The binder covers a patch of the target made of helical segments and a short loop. The surface is rich in lysines and acidic side chains, with a small hydrophobic area among them. The target is a TusE/DsrC/DsvC family sulfur relay protein from a Deltaproteobacteria bacterium, and the binder is an antibody Fv. Every structure here is a prediction, and every statement about binding is inferred from those structures without any measurement.

Target sequence: MPTVEYEGKSFNVDEDGFIDDFNNWNEDWMIYVKSTEGIEELTDEHKKVVEVLQAYYKKNGIAPMVRILSKVTGYKLKYIYELFPSGPGKGACKMAGLPKPTGCV

Starting Fv: VH: QVQLVESGGGVVQPGRSLRLSCAASGFTLSKHDMHWVRQAPGKGLEWVAVIRLKGDSKYYTDSVKGRFTISRDNSKNTLYLQMNTLRAEDTAVYYCARENPSTKSYSSSGMDVWGKGTTVTVSS VL: DIQMTQSPSSLSASVGDRVTITCRASQSVSSYLNWYQQKPGKAPKLLIYAASSLESGVPSRFSGSGSGTDFTLTISSLQPEDFATYYCQQTLFMPFTFGGGTKVEIK

Structure prediction before any mutation:
Amino acid sequence: MPTVEYEGKSFNVDEDGFIDDFNNWNEDWMIYVKSTEGIEELTDEHKKVVEVLQAYYKKNGIAPMVRILSKVTGYKLKYIYELFPSGPGKGACKMAGLPKPTGCV
Amino acid sequence: QVQLVESGGGVVQPGRSLRLSCAASGFTLSKHDMHWVRQAPGKGLEWVAVIRLKGDSKYYTDSVKGRFTISRDNSKNTLYLQMNTLRAEDTAVYYCARENPSTKSYSSSGMDVWGKGTTVTVSS
Amino acid sequence: DIQMTQSPSSLSASVGDRVTITCRASQSVSSYLNWYQQKPGKAPKLLIYAASSLESGVPSRFSGSGSGTDFTLTISSLQPEDFATYYCQQTLFMPFTFGGGTKVEIK
């Protein structure tokens, strides 16, 4: 598996750049993904979306569909794209350390 | 001094409507997520609705969806709850509550300012 | 919806006692857990937010701990003004559900 290094931290990733094992996720991974996605600052709203995704994944073993994510966070899909320009899949799910989803766009 | 004051409660028959008001003073209501929380007689707290700072997005508990509408008038610094098609199970004290301002250090927020409540009784 | 289960539903205690109230979520809510105090005929008052952060003006005898599914509110030395009902609330997943409450009564 490829390895990325960022500010002295190392992560194993898949061919699409997602962390290869959710159990290796930490906040340094969030900082790395912030940098690659061009997000200027991680706000409380970014962190809430990430934590919703992680809690949902821990329980269900899969990422939520975007309609469910919008409902349970209380954020419209348009606003999730404002927080994560690459969208709920390549942006938010990636930052949350989830595997590359088919349902999160 | 920061304060919330609810009004508009009363006794009504099932199927009727009421509009609750929540006047805010000492802070700008439009800079906060604002909530309605209710408490049936002798029961615990139940979250009812939120109007979010971002985009005035509105969310409701399932038992009130389609019947209740949360809104605010920023020029009057006032939050509203329009309650249509009232049912006996809507009988409660209704509180409006302010959510803490977001901080970059915390993703979790509590409701730090509450009104004193207004009572809605739905009975024939 | 996330179910929030508080234990016990009521307890009796004396002034000076250490009191512990628990709150369990049906799935992880991370640290998105608040504690409120409510006295009869009054609005709830925020005590603890983010599981363990003490709200301004709340006495230091109150503390919160836990994350994920299991949370605790502790009153280190119960005072006469602490006889009230206590509620937890999760705010990770809408709807933002409250626990059923714990009534703390004078022994």

Numbering is sequential along each chain and follows no antibody scheme. Binder residues carry VH or VL, and residues with no chain label belong to the target.

In the starting model, VL CDR-L3 lies over V52, A55 and V72, while CDR-L1 reaches K48, E51 and K59. VH CDR-H2 covers the T73 to Y79 stretch, and CDR-H3 sits beside D44. Each mutant is built on the running best and compared with it, beginning with this design.

## Mutant 1

VH T103P/VL L92V is expected to be a much weaker binder. VL L92 in CDR-L3 packs against E51 and V52, whereas VH T103 only grazes D44. The shorter valine may fail to fill the leucine's space, and proline may distort CDR-H3. The mutant has no reliable placement on the target, so neither idea can be checked.

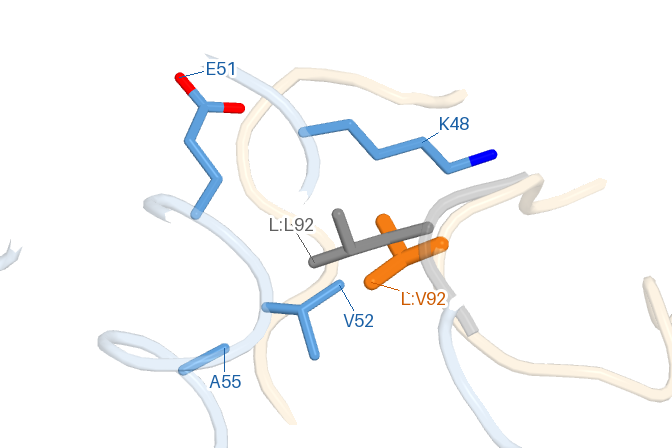
VL L92V is overlaid on the earlier pose near K48, E51, V52 and A55, with the old side chain gray, the new one orange and target residues blue. In every panel, a dashed line is a polar contact in that particular model; the description keeps to bonds found in a majority of the models.

## Mutant 2

With VH R52S/S107E, predicted affinity decreases sharply. VH R52 in CDR-H2 hydrogen-bonds to the backbone of T73 and G74 and rests on Y75, despite the like charge of K48 nearby. Serine lacks that reach, and the new glutamate in CDR-H3 could be repelled by D44. The model finds no dependable pose.

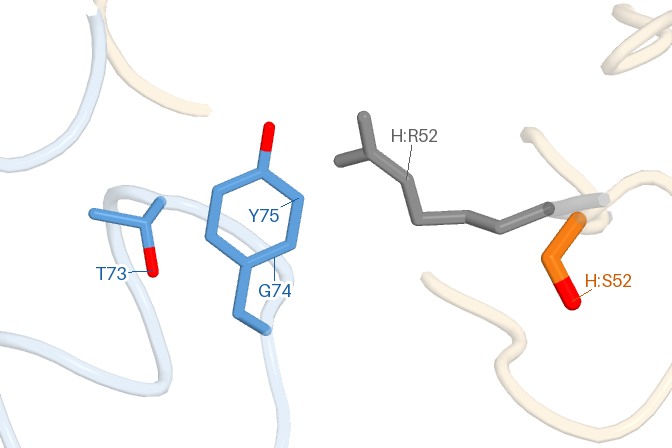
VH R52S is overlaid on the earlier pose beside T73, G74 and Y75.

## Mutant 3

VH R52N/VL F93N is predicted to be severely damaging. VL F93 covers V52, A55 and V72, a hydrophobic area poorly suited to a small polar amide. The other asparagine is probably too short to replace the backbone bonds of VH R52. Either loss could explain why the complex is no longer modelled with confidence.

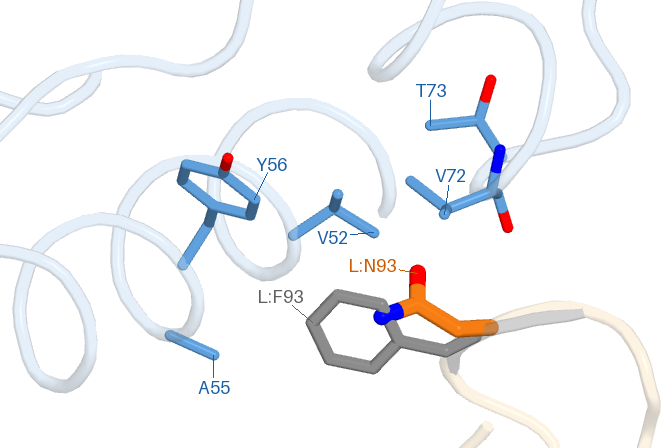
VL F93N is superimposed on the earlier pose with V52, A55, Y56, V72 and T73.

## Mutant 4

For VL M94L/F96Y, predicted binding is improved. Both changes lie in CDR-L3. VL L94 keeps the methionine's backbone-to-backbone hydrogen bond and packing with V72, though not its contact with G74. VL F96 only brushes K48, but the hydroxyl of tyrosine allows a hydrogen bond to it. That bond is a plausible source of the gain, although the changes are not separated and VL Y32 loses its hydrogen bond to E51. This mutant becomes the running best.

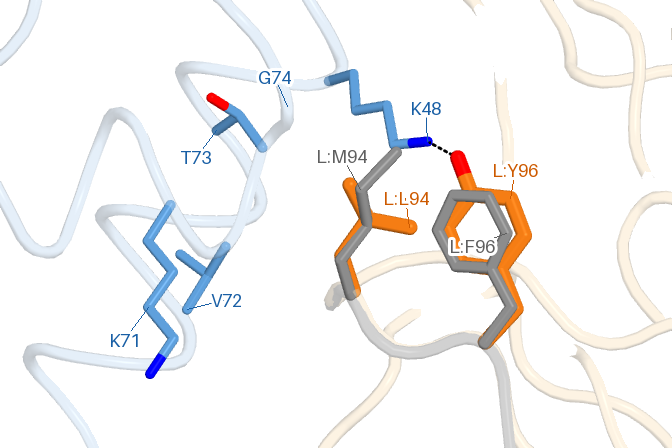
VL M94L/F96Y is shown with K48, K71, V72, T73 and G74.

## Mutant 5

Predicted binding is greatly reduced by VH S57R/VL Y32F. The Fv shifts on the target: VL F32 lies on Q54 and A55, where the tyrosine lay on K48 and E51, and VH R57 bonds to the K59 backbone, where the serine lay on K76. VH R52 loses its packing on G74 and Y75, and VH Y106 leaves K47. A long cation beside K76 or the missing hydroxyl beside E51 could have caused the move.

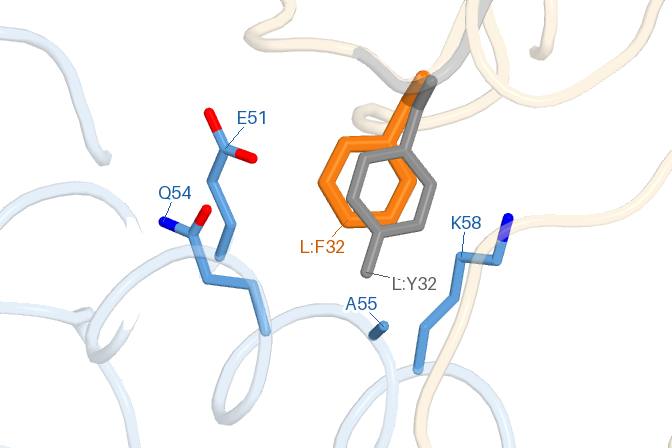
VL Y32F appears near E51, Q54, A55 and K58, with the old binder laid onto the new pose.

## Mutant 6

VH R52Y/VL L92M is expected to be a far weaker binder. A rigid tyrosine is unlikely to reproduce the arginine's bonds to the T73 and G74 backbone. Methionine stays hydrophobic but lacks the branched shape that VL L92 presents to E51 and V52. With no credible pose, their effects cannot be told apart.

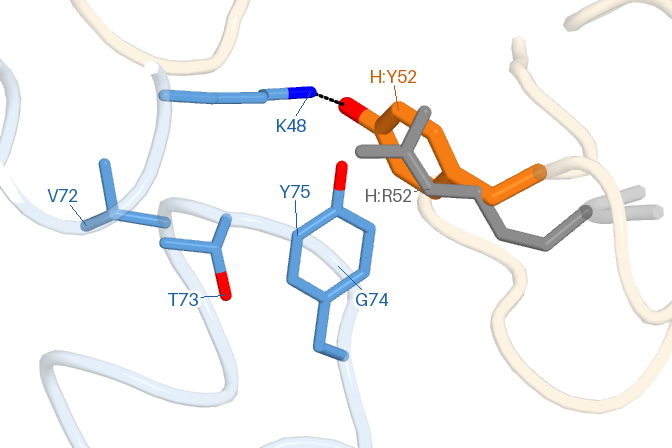
VH R52Y is shown with K48, V72, T73, G74 and Y75.

## Mutant 7

Predicted affinity decreases steeply for VH R52Q/VL L92H. Glutamine removes the like charge near K48 but is shorter than arginine and has fewer donors for the target loop. Histidine brings a polar ring against V52. The pose is again unresolved, and any relief of repulsion seems too small to offset what is lost.

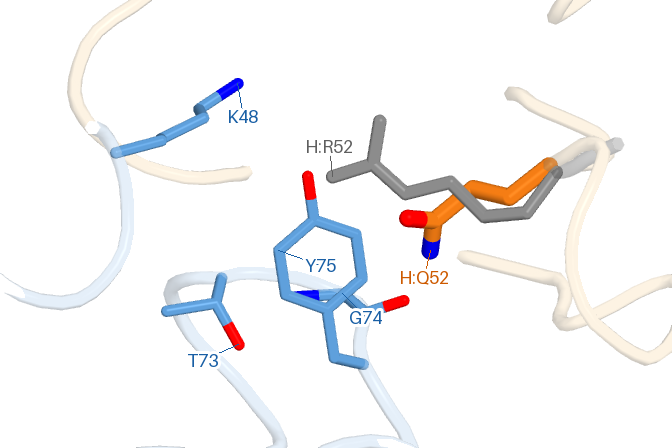
VH R52Q is overlaid on the earlier pose near K48, T73, G74 and Y75.

## Mutant 8

VH L53K/Y106S is predicted to be advantageous. VH L53 in CDR-H2 has no steady contact, while the lysine comes just within reach of the oppositely charged E45. In CDR-H3, VH S106 gives up the tyrosine's backbone hydrogen bond to D44 and packing on K47, and VH S102 now settles against D44. Charge complementarity may help, but these light contacts do not fully explain the gain. Both changes enter the running best.

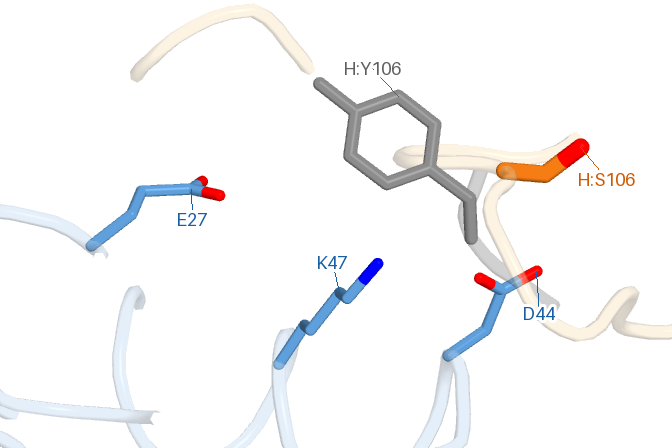
VH Y106S is shown beside E27, D44 and K47.

## Mutant 9

VH S106R/VL L92S is predicted to be highly damaging. VH S106 lightly touches D44 and K47, so an arginine could meet repulsion as well as attraction. Serine removes most of the hydrophobic bulk that VL L92 lays on E51 and V52. The model cannot place this mutant reliably.

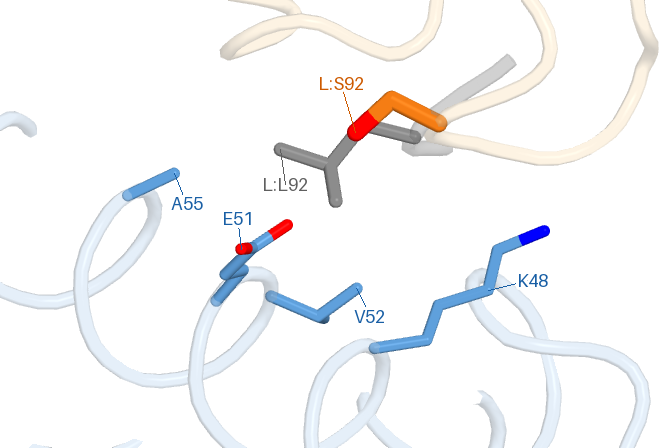
VL L92S is shown with K48, E51, V52 and A55.

## Mutant 10

With VH K104G/S107Y, predicted binding is essentially unchanged. VH G104 makes a backbone hydrogen bond to K47, which the lysine only skims. VH Y107 exchanges the serine's faint contact with D44 for an equally faint one with E51. This part of CDR-H3 appears to accept quite different side chains, and the running best stays as it is.

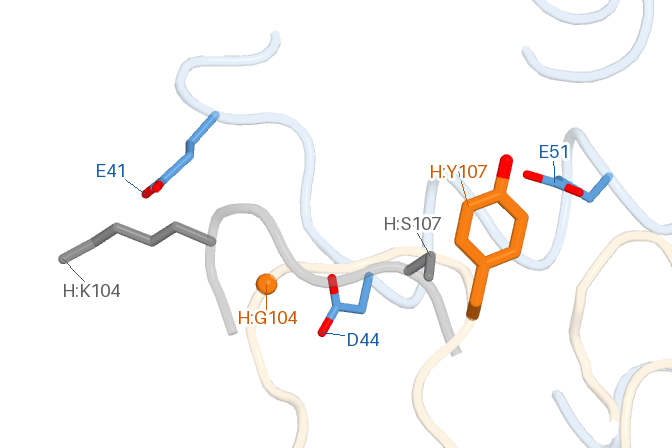
VH K104G/S107Y is shown with E41, D44 and E51.

## Mutant 11

VL S28R/L94K is expected to be a much weaker binder. VL L94 packs and hydrogen-bonds with V72, and lysine would put a charge against that hydrophobic residue, close to K71. VL S28 in CDR-L1 hardly reaches A55, and arginine there adds more positive charge facing a lysine-rich surface. No trustworthy pose emerges to test either explanation.

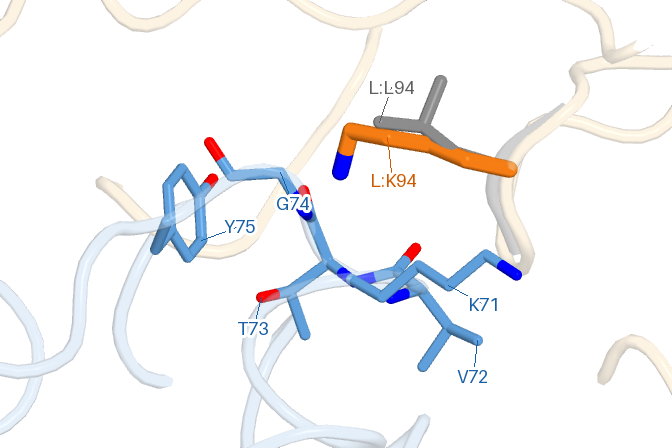
VL L94K is superimposed on the earlier pose beside K71, V72, T73, G74 and Y75.

## Mutant 12

VH K104T/VL S30V/T91S is predicted to be tolerated, with no clear gain. VL V30 packs on E51 in place of the serine's hydrogen bond, while VL Y32 regains its own bond to E51, perhaps compensating. VL S91 keeps the hydrogen bond to K48, as suits a contact made through the binder's backbone. VH T104 stays peripheral, grazing D44 instead of K47. None of these changes is kept.

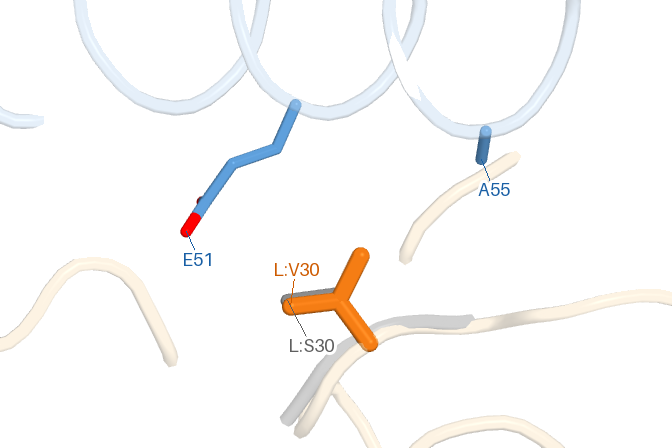
VL S30V is shown next to E51 and A55.

## Mutant 13

For VL Q27Y/L94W, predicted affinity decreases greatly. VL Q27 in CDR-L1 packs on K59 and hydrogen-bonds to it, a geometry that tyrosine may not match. Tryptophan is much bulkier than VL L94 and could push CDR-L3 away from its backbone pairing with V72. Both are inferences, since the mutant's placement is uncertain.

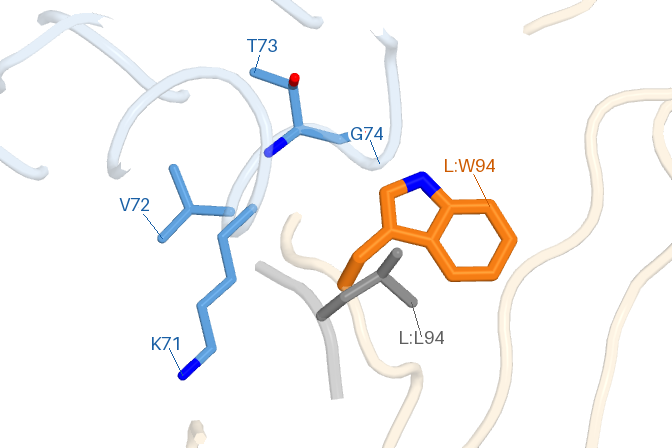
VL L94W is shown with K71, V72, T73 and G74.

## Mutant 14

Predicted binding is strongly reduced with VH T103D/K104D/S106T. The original CDR-H3 residues touch D44 and K47 only lightly, so lost contacts explain little. The aspartates make the loop more negative near D44 and E45, which suggests repulsion, though an altered loop shape is also possible. The prediction settles on no firm pose.

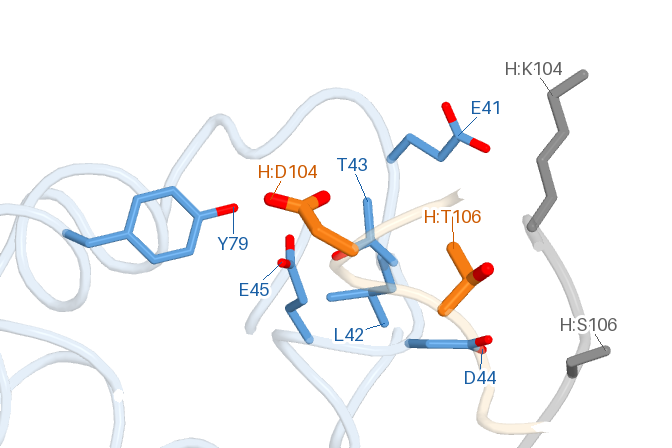
VH K104D/S106T is overlaid on the earlier pose near E41, L42, T43, D44, E45 and Y79.

## Mutant 15

VH G55L/S57G/S107Y is expected to be a stronger binder. Where glycine barely meets K76, VH L55 packs on K76, K78 and Y79 and bonds to K76 through its backbone. Leucine suits the aromatic ring and the aliphatic stems of the lysines. VH G57 gives up the serine's packing on K76, possibly making room.

VH Y107 moves from the serine's slight contact with D44 to packing and hydrogen bonding with K47. VH Y59 gains a hydrogen bond to S70 and packing on K71, and VL L94 reaches T73. VH S107Y brings no predicted gain in mutant 10, so the CDR-H2 changes probably matter, alone or together with it. All three join the running best.

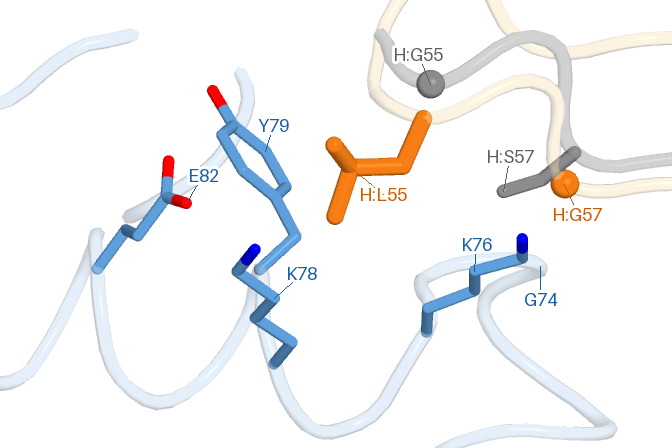
VH G55L/S57G is shown with G74, K76, K78, Y79 and E82.

## Mutant 16

VH H32Y/S105F leaves predicted binding about unchanged. VH position 32 in CDR-H1 has no steady contact with either side chain. Unlike the serine, VH F105 reaches the target, packing on M30, L42, H46 and K47 and pairing its backbone with that of L42. VH S102 and VH K104 add backbone hydrogen bonds to D44. The contacts do not explain why this larger interface brings no predicted benefit, and the mutant is set aside.

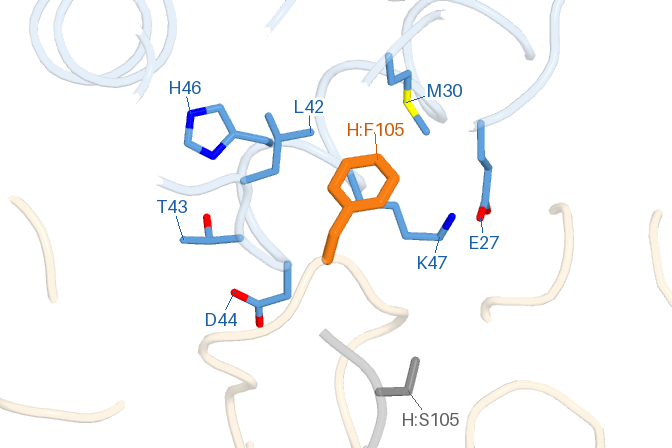
VH S105F appears among M30, L42, D44, H46 and K47, with the old binder laid onto the new pose.

## Mutant 17

VH L55I/VL Y32Q is predicted to be very damaging. VH I55 keeps Y79 but loses the leucine's hold on K76 and K78, perhaps because it branches closer to the backbone. VL Q32 hydrogen-bonds to E51 but loses the ring's packing on K48 and E51. VH Y59 also comes off K71. Packing is lost on both chains, so neither change can be singled out.

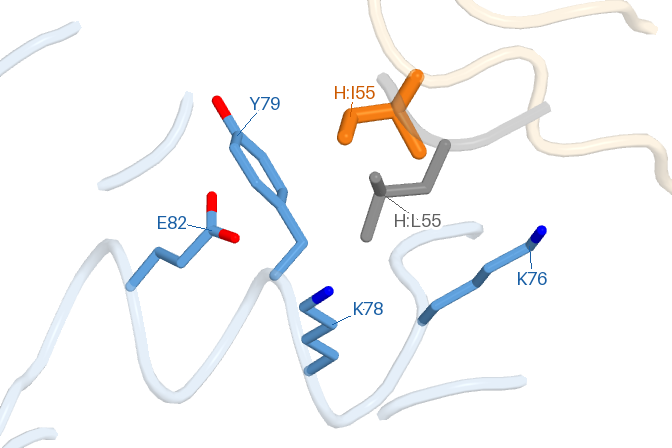
VH L55I is shown with K76, K78, Y79 and E82.

## Mutant 18

VH K58Q/S105F is predicted to be tolerated, without a clear advantage. VH position 58 in CDR-H2 makes no steady contact before or after. VH F105 again fills space that the serine leaves empty, against M30, L42, H46 and K47, and VH K104 pairs its backbone with that of D44. A second neutral result suggests that this extra packing adds little. The running best is retained.

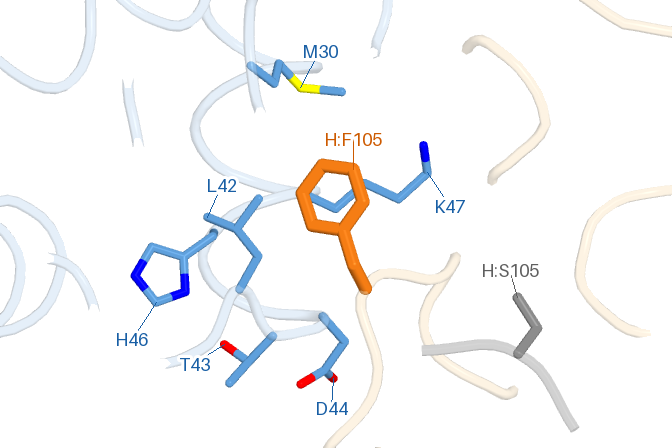
VH S105F appears near M30, L42, D44, H46 and K47, with the old binder laid onto the new pose.

## What the predictions favor

The best design overall is mutant 15, which carries VH L53K/G55L/S57G/Y106S/S107Y and VL M94L/F96Y. It is expected to be a much stronger binder than the starting Fv, and its interface is modelled with confidence.

Final Fv: VH: QVQLVESGGGVVQPGRSLRLSCAASGFTLSKHDMHWVRQAPGKGLEWVAVIRKKLDGKYYTDSVKGRFTISRDNSKNTLYLQMNTLRAEDTAVYYCARENPSTKSSYSSGMDVWGKGTTVTVSS VL: DIQMTQSPSSLSASVGDRVTITCRASQSVSSYLNWYQQKPGKAPKLLIYAASSLESGVPSRFSGSGSGTDFTLTISSLQPEDFATYYCQQTLFLPYTFGGGTKVEIK

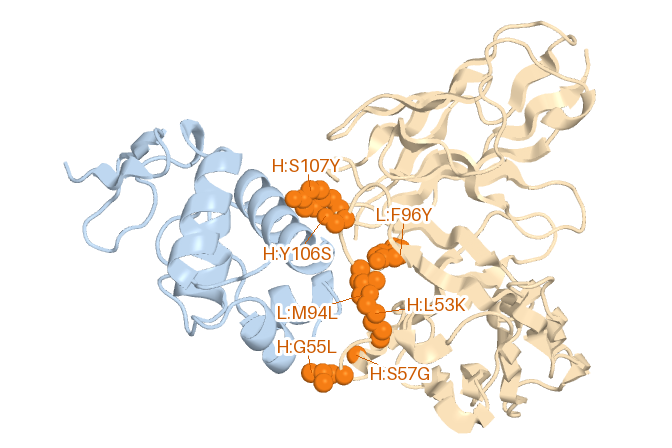
The whole final complex has the target in pale blue, the binder in pale orange and the side chains that differ from the start as orange spheres.

The predictions favor a hydrophobic CDR-L3 over V52, A55 and V72, with VL L92, VL F93 and a medium-sized nonpolar residue at VL 94 that preserves the backbone pairing with V72. Beside it, VL Y32 lays a ring on K48 and E51, VL Y96 and the backbone of VL T91 hydrogen-bond to K48, and VL Q27 meets K59.

In CDR-H2 they favor the long hydrogen-bond donor VH R52 at the T73 backbone, VH L55 against K76, K78 and Y79, and VH Y59 along S70, K71 and G74. VH K53 forms a salt bridge with E45 in the final model. CDR-H3 appears more permissive, with VH Y107 on K47 and room for variation at VH 104 and VH 105.

Every mutant that replaces VH R52, VL Y32 or VL L92 is predicted to bind far more weakly, though each carries another change too. With the same caveat, the predictions argue against a polar residue at VL 93, a charged or very bulky one at VL 94, isoleucine at VH 55, added arginines facing the target's lysines, and acidic CDR-H3 residues near D44.